The binder covers a patch of strands and loops on a Knr4/Smi1-like domain-containing protein from Streptomyces. One part of this surface is rich in acidic side chains, and the neighbouring part is aromatic and hydrophobic. All structures and binding outcomes described here are computed, and none has been measured in the laboratory.

The target sequence: MTKKDSFGEAWTRLTEWLAVMAPESLAAVRPAVAREDLPPELSELYAHCDGALPTEAGRFLVSGCGLLGRDEALALRARLVSLVDGPDVEADWWRLDWVPWAANHDGASCLFVDTGPGPGRGSVGYFFKETGGEAQLWPSLTAFLVALVDAVEAGTPFFGETPVVHGEGLGWD

The starting design, a 70-residue minibinder: PSREEVEELVRAYGSFPLFREILEALQAPNPDLRAILHRLRGMIADTAESRRIRRDIARVILRMLAAESQ

Modelled complex:
């Protein structure tokens, strides 16, 4: 039976691993900033950081994703929302209740949380511009982080990618 | 479970030439889900129908990938 870590426990596991194995990735994490108006589903994340620097080492999540600071997350959301009524855009390509919290270098893919009132509230999904978003891939941000950290510590695949240390940064192949 | 989802995709979309090779790859015993997703994401789907099919296939692959890691 898998142990249930809190978000804070999983975050500590990740940052302790990074300190030893990939210190440039840890150094890229920006300190938390006291802010109002946080989505409740992201409050624990932003209690621990304000994203990571947009560097290769800072993009240490799966699929080339790096943590977005709060303002960066809201800016990406606003951009995606502005595109949902465009020509040839499918109805469920992006939903208004989705909030991105990590993205690749140009925002073409991102990880998001569903803040809507339905049964998928708090779940984590993945978005790619050519195919749209898929919600409810992980039941919560904590579940996502625990699974990612488990894979990082074990050196095993996560979301079809394998953690790899390049110099002093964590990446994924 | 995930085999059932692949069978449903093949049943719904197996007659579309654009996606035939993708669906065949998914039916393999141990499909390389990441490679298949990469191919799918790079395909030109220039009709509403082809974009819907590409999305439906991608959604199944993403669910399989996420399930493997939990």
């Amino acid at each position: 039976m898998t142990k249930k870590d809190s978000f804070g426990e999983a975050w500590t596991r990740l940052t302790e691993w990074l300190a030893v194995m990939a210190p440039e990735s840890l150094a890229a994490v920006r300190p938390a900033v006291a802010r109002e108006d946080l989505p409740p589903e992201l409050s624990e994340l932003y209690a621990h950081c304000d994203g990571a620097l947009p560097t290769e080492a800072g993009r240490f999540l799966v699929s080339g994703c790096g943590l977005l600071g709060r303002d960066e997350a809201l800016a990406l959301r606003a951009r995606l929302v502005s595109l949902v009524d465009g020509p040839d855009v499918e109805a469920d390509w992006w939903r208004l209740d989705w909030v991105p919290w990590a993205a690749n270098h140009d925002g073409a893919s991102c990880l998001f949380v569903d803040t809507g009132p339905g049964p998928g509230r708090g779940s984590v999904g993945y978005f790619f511009k050519e195919t749209g978003g898929e919600a409810q891939l992980w039941p919560s941000l904590t579940a996502f982080l625990v699974a990612l950290v488990d894979a990082v510590e074990a050196g095993t695949p996560f979301f079809g990618e394998t953690p790899v240390v390049h110099g002093e940064g964590l990446g994924w192949d | 479970p995930s085999r059932e989802e692949v069978e449903e995709l093949v049943r719904a979309y197996g007659s579309f030439p654009l996606f035939r090779e993708i669906l065949e790859a998914l039916q393999a015993p141990n499909p390389d889900l990441r490679a298949i997703l990469h191919r799918l994401r790079g395909m030109i789907a220039d009709t509403a129908e082809s974009r819907r099919i590409r999305r439906d296939i991608a959604r199944v692959i993403l669910r399989m990938l996420a399930a493997e890691s939990q």

The binder's fourth helix makes most of the contacts. Its arginines face the target's D88, E90, D92, E130 and E134, while its far end lies against the target's Y126, L137, W138, F158 and F159. The third helix contributes R34 and R41. Each round mutates the best design so far, the incumbent, and is judged against it.

The first round is R34→N + A66→M. The binder's R34 hydrogen-bonds to the target's S63, rests on G160 and forms a salt bridge with E161, while A66 nestles against L137, W138 and F159. For this variant, predicted affinity declines sharply. No reliable bound structure emerges. Asparagine gives up charge and reach, and methionine may crowd a space suited to alanine, but either could be responsible.

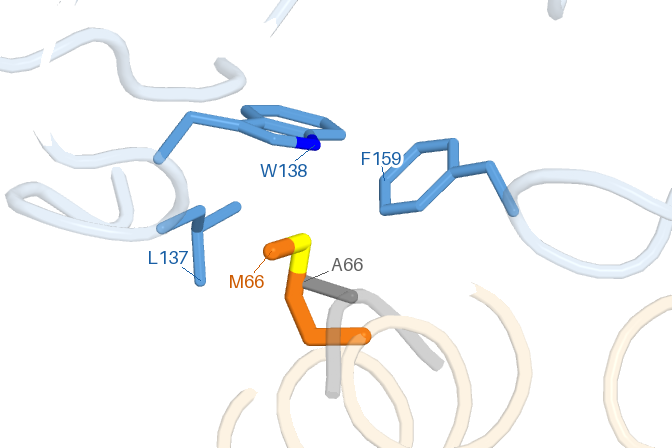
A66→M beside the target's L137, W138 and F159, with the old side chain gray, the new one orange and target residues blue. Only one of the repeated predictions is pictured each time, with dashes for its possible hydrogen bonds; the text follows the consensus of the predictions, so the two can differ.

Next comes L62→E, at a fourth-helix leucine that packs against the target's Y126, L137 and F159. The model suggests that this leaves affinity far lower than before. The variant has no dependable placement on the target. Burying a carboxylate among hydrophobic side chains means shedding water with little in return, which probably accounts for the loss.

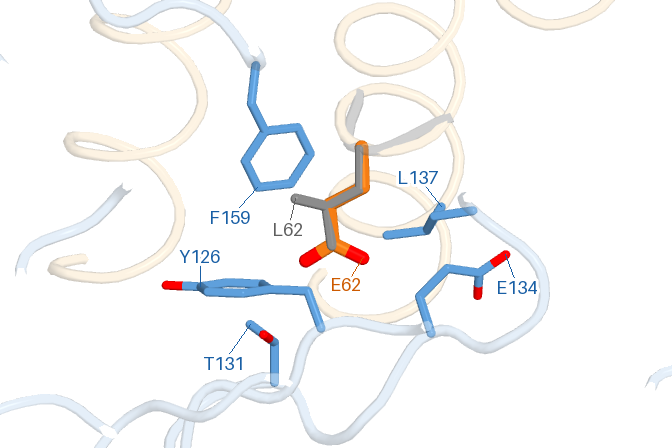
L62→E laid onto the earlier design's pose, with the target's Y126, T131, E134, L137 and F159.

R55→I + L65→F changes both halves of the same helix. R55 forms salt bridges with the target's E90 and D92, and L65 leans on F159. In simulations of the complex, the variant is predicted to bind much less favorably than the incumbent. Its position is too uncertain to read contacts from. Isoleucine may sit poorly beside the acids, or phenylalanine may be too bulky; the pair cannot tell us which.

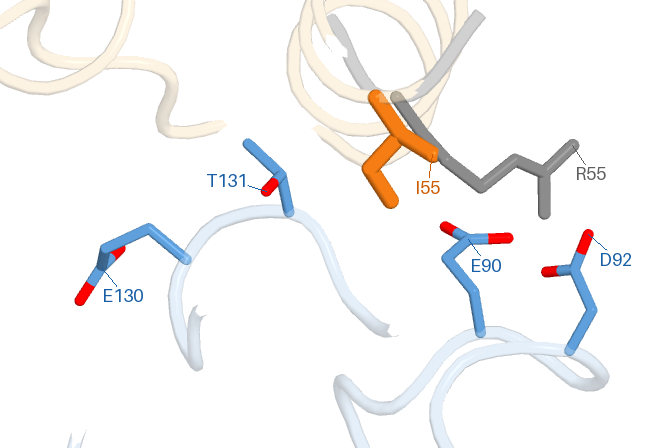
R55→I near the target's E90, D92, E130 and T131.

L65→S alters only the leucine that touches the target's F159. Compared with the incumbent, it is predicted to reduce affinity greatly. Again there is no trustworthy pose. A small polar serine cannot cover an aromatic ring as leucine does, so this modest-looking contact seems to matter, though leucine may also support the binder's own fold.

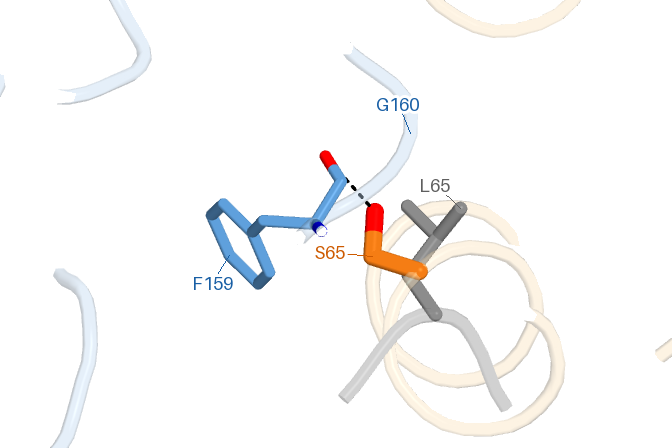
L65→S beside the target's F159 and G160.

R51→K + S69→A acts near opposite ends of the fourth helix, where R51 pairs with the target's D88 and S69 touches F158. Relative to the incumbent, this makes a poorer predicted binder. A69 still touches F158, but K51 finds no stable partner. The binder's R54 also stops packing against E130 and T131, and R34 leaves G160. Lysine keeps the charge but lacks arginine's reach and broad hydrogen-bonding head, a plausible cause that is not tested separately.

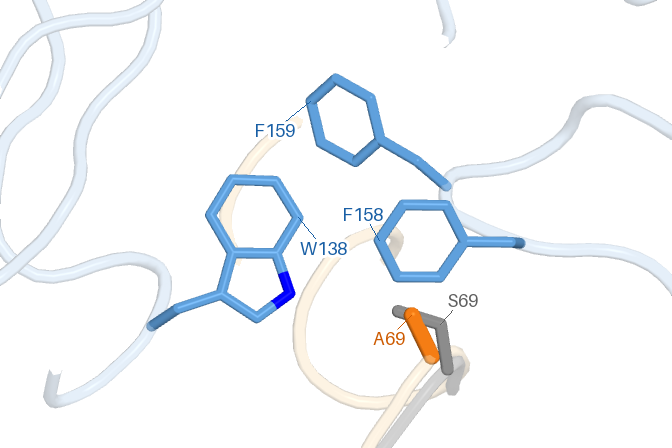
S69→A with the target's W138, F158 and F159.

In R59→Q + L65→A, the old arginine bridges to the target's D92 and E134, and the old leucine rests on F159. Predicted affinity for this variant falls steeply. Q59 hydrogen-bonds to E134 and A65 still reaches F159. However, position 59 loses its salt bridges, and the binder's R51 loses its own with D88, although R34 picks up contact with D173. Lost charge pairing and thinner hydrophobic cover could both contribute.

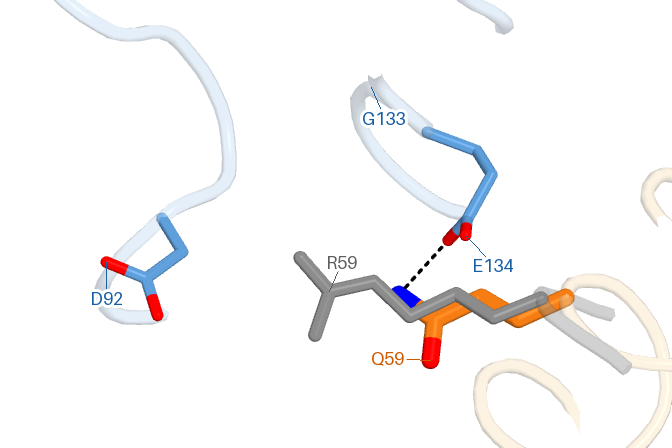
R59→Q with the target's D92, G133 and E134.

R52→Y replaces a fourth-helix arginine that only grazes the target's E90. The model suggests affinity ends up far lower than before. No convincing complex forms, and so faint an original contact does not explain why. The positive charge may help near the acidic loop even without a close partner, or an aromatic ring may fit badly here.

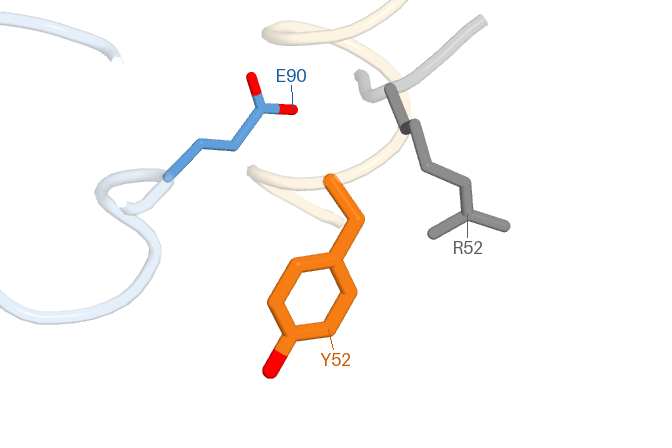
R52→Y laid onto the earlier design's pose, near the target's E90.

R59→V returns to the arginine that pairs with the target's D92 and E134, this time alone. In simulations, the variant is predicted to bind less favorably than the incumbent. Valine still packs against E134 but cannot form salt bridges. As glutamine also lacked them, the likely lesson is that this site wants positive charge as well as contact.

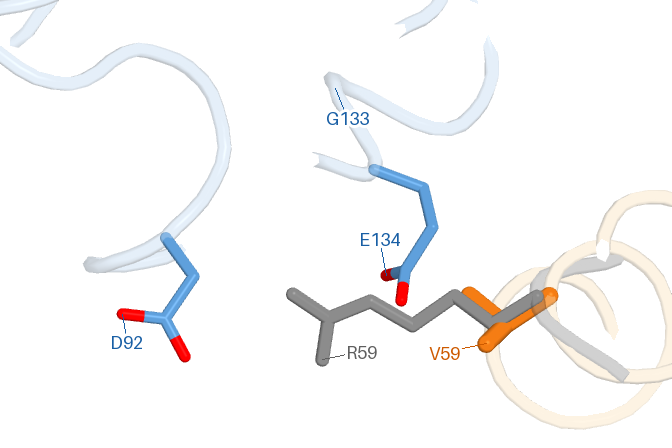
R59→V with the target's D92, G133 and E134.

R55→S shortens the arginine that pairs with the target's E90 and D92. Compared with the incumbent, still the starting design, it is predicted to enhance affinity, and the variant becomes the new incumbent. S55 packs against the target's T131 and hydrogen-bonds to its backbone. The binder's R52, roughly a helical turn away, takes over the salt bridges to E90 and D92, while R34 loses its bridge to E161. A small polar residue apparently adds a hydrogen bond and makes room for a neighbour to serve the acids. The isoleucine tried earlier has no hydroxyl to offer.

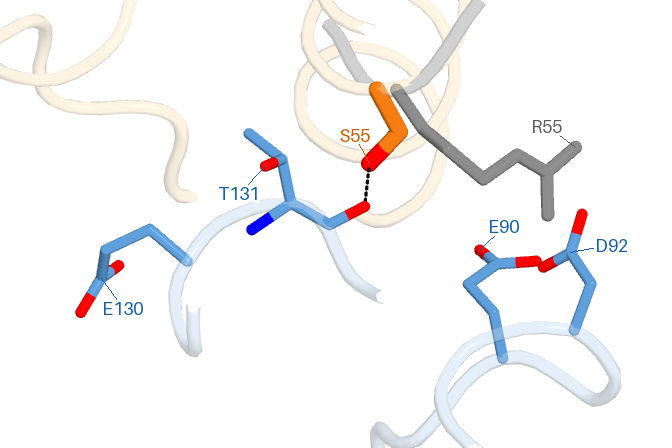
R55→S among the target's E90, D92, E130 and T131.

R41→M + L65→Y follows. In the incumbent, R41 on the third helix hydrogen-bonds to the target's Y126 and lies on F128, while L65 contacts F159. The pair makes a much poorer predicted binder. No pose is reliable enough to inspect. Methionine cannot keep arginine's hydrogen bond, but suspicion also falls on tyrosine, since every variant that replaces L65 has fared badly.

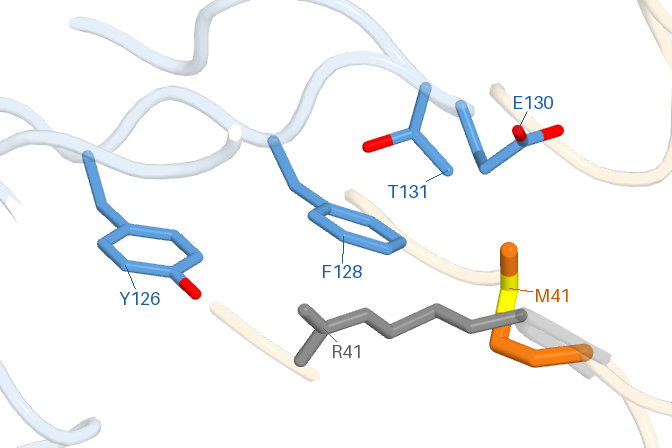
R41→M near the target's Y126, F128, E130 and T131.

A48→D + R52→P changes the start of the fourth helix. A48 just brushes the target's E90, whereas R52 now bridges to E90 and D92. For this variant, predicted affinity declines. D48 sits close to the like-charged D88 of the target, and P52 scarcely reaches E90. The binder's R59 loses a hydrogen bond to the D92 backbone, though R34 regains E161. Repulsion, lost salt bridges and proline's strain on a helix are all possible causes.

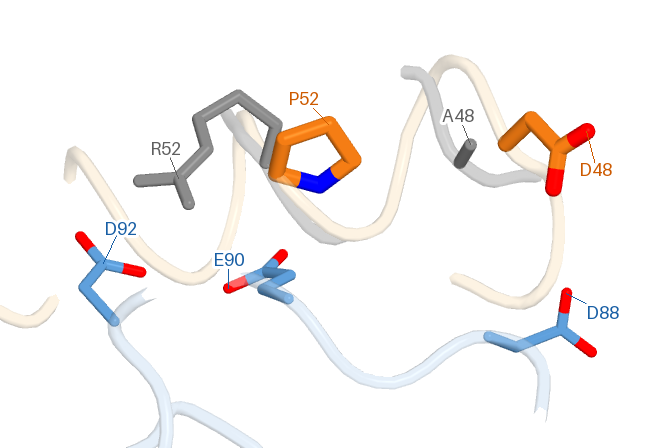
A48→D + R52→P facing the target's D88, E90 and D92.

R52→F changes only that arginine, the partner of the target's E90 and D92. The model suggests that it leaves affinity much lower than before. F52 hardly touches E90, and the binder's R59 loses hydrogen bonds to the backbone of D92, T131 and G133. New contacts from R34 to E161, L62 to E134 and S69 to the F159 backbone do not compensate. Tyrosine, proline and phenylalanine all remove the charge at position 52, which suggests that the acidic loop favors it.

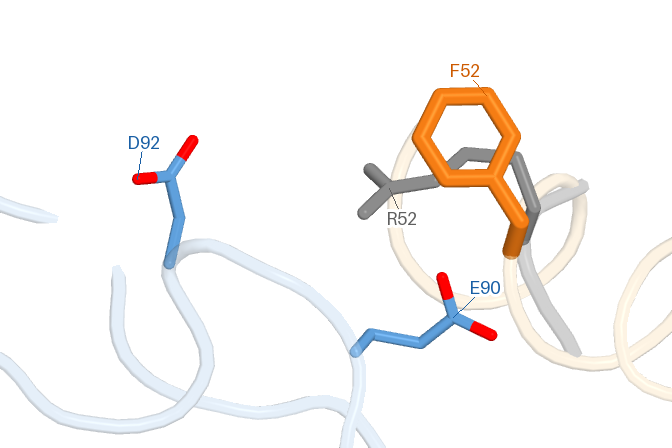
R52→F beside the target's E90 and D92.

H38→D alters a third-helix residue with no lasting target contact. In simulations, the variant is predicted to bind more favorably than the incumbent, so it takes over, carrying S55 with it. D38 makes no lasting contact either, but the binder's R34 recovers its salt bridge with the target's E161. Aspartate might help position that arginine from one turn away. The same bridge returned in the two preceding variants, however, so the contacts do not fully explain the gain.

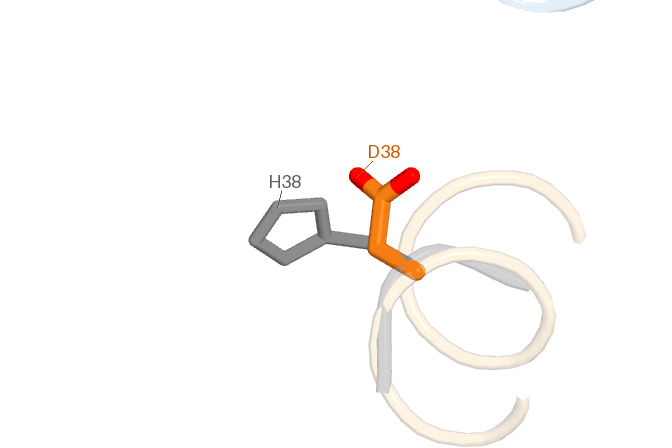
H38→D, with no target residue close enough to be drawn.

F16→N + R41→E combines a loop residue that has no steady target contact with the arginine that hydrogen-bonds to the target's Y126 and rests on F128. Compared with the incumbent, the pair is predicted to enhance affinity, and both mutations are carried forward. N16 stays clear of the target. E41 keeps the F128 contact without the Y126 hydrogen bond, and the binder's R51 gains packing against D88. Position 41 therefore seems not to need a positive charge, but neither mutation can be credited alone.

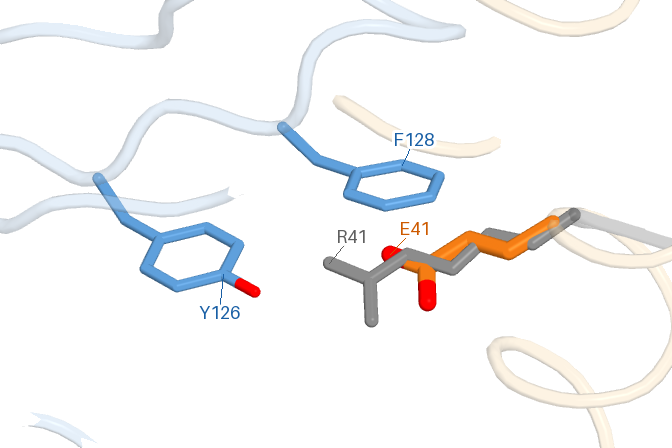
R41→E beside the target's Y126 and F128.

L62→N + R63→Q changes adjacent fourth-helix residues. L62 sits against the target's Y126, L137 and F159, and R63 forms a salt bridge with E134. Relative to the incumbent, this makes a far poorer predicted binder. The variant finds no credible pose. Like glutamate earlier, asparagine brings a polar group to a hydrophobic site, and losing the charge at 63 may add to the cost.

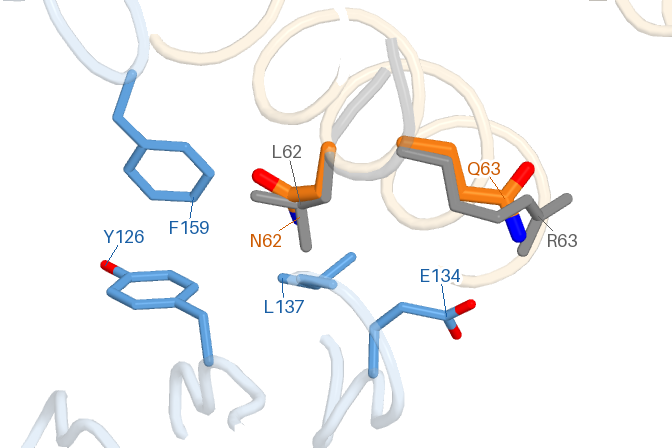
L62→N + R63→Q laid onto the earlier design's pose, with the target's Y126, E134, L137 and F159.

The best design overall carries F16→N + H38→D + R41→E + R55→S. It is predicted to bind far better than the starting design, and its interface is modelled with confidence.

Its sequence: PSREEVEELVRAYGSNPLFREILEALQAPNPDLRAILDRLEGMIADTAESRRIRSDIARVILRMLAAESQ

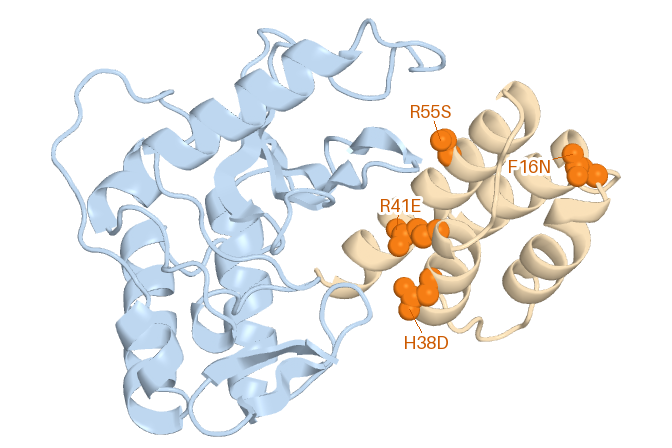
The whole final complex, with the target pale blue, the binder pale orange and the side chains that differ from the start as orange spheres.

For this target, the predictions favor a helix that is hydrophobic at one end and positively charged toward the other. Keep leucine at binder positions 62 and 65, against the target's surface of Y126, L137 and F159. Alanine at 66 fits beside L137, W138 and F159, though it was never changed alone. Avoid polar residues at 62, and treat both smaller and aromatic replacements at 65 as risky.

Facing the acids, the predictions favor arginine at binder position 52 for E90 and at 59 for D92 and E134. The final design also uses R51 for D88, R54 for E130, R63 for E134 and R34 for E161, although none was tested in isolation. Avoid aromatics at 52 and uncharged residues at 59, and be wary of proline in this helix or an acid beside the target's D88. More arginine is not always preferred: position 55 does better with a small serine that reaches the T131 backbone, and on the third helix the favored design has aspartate at 38 and glutamate at 41, the latter resting on the target's F128.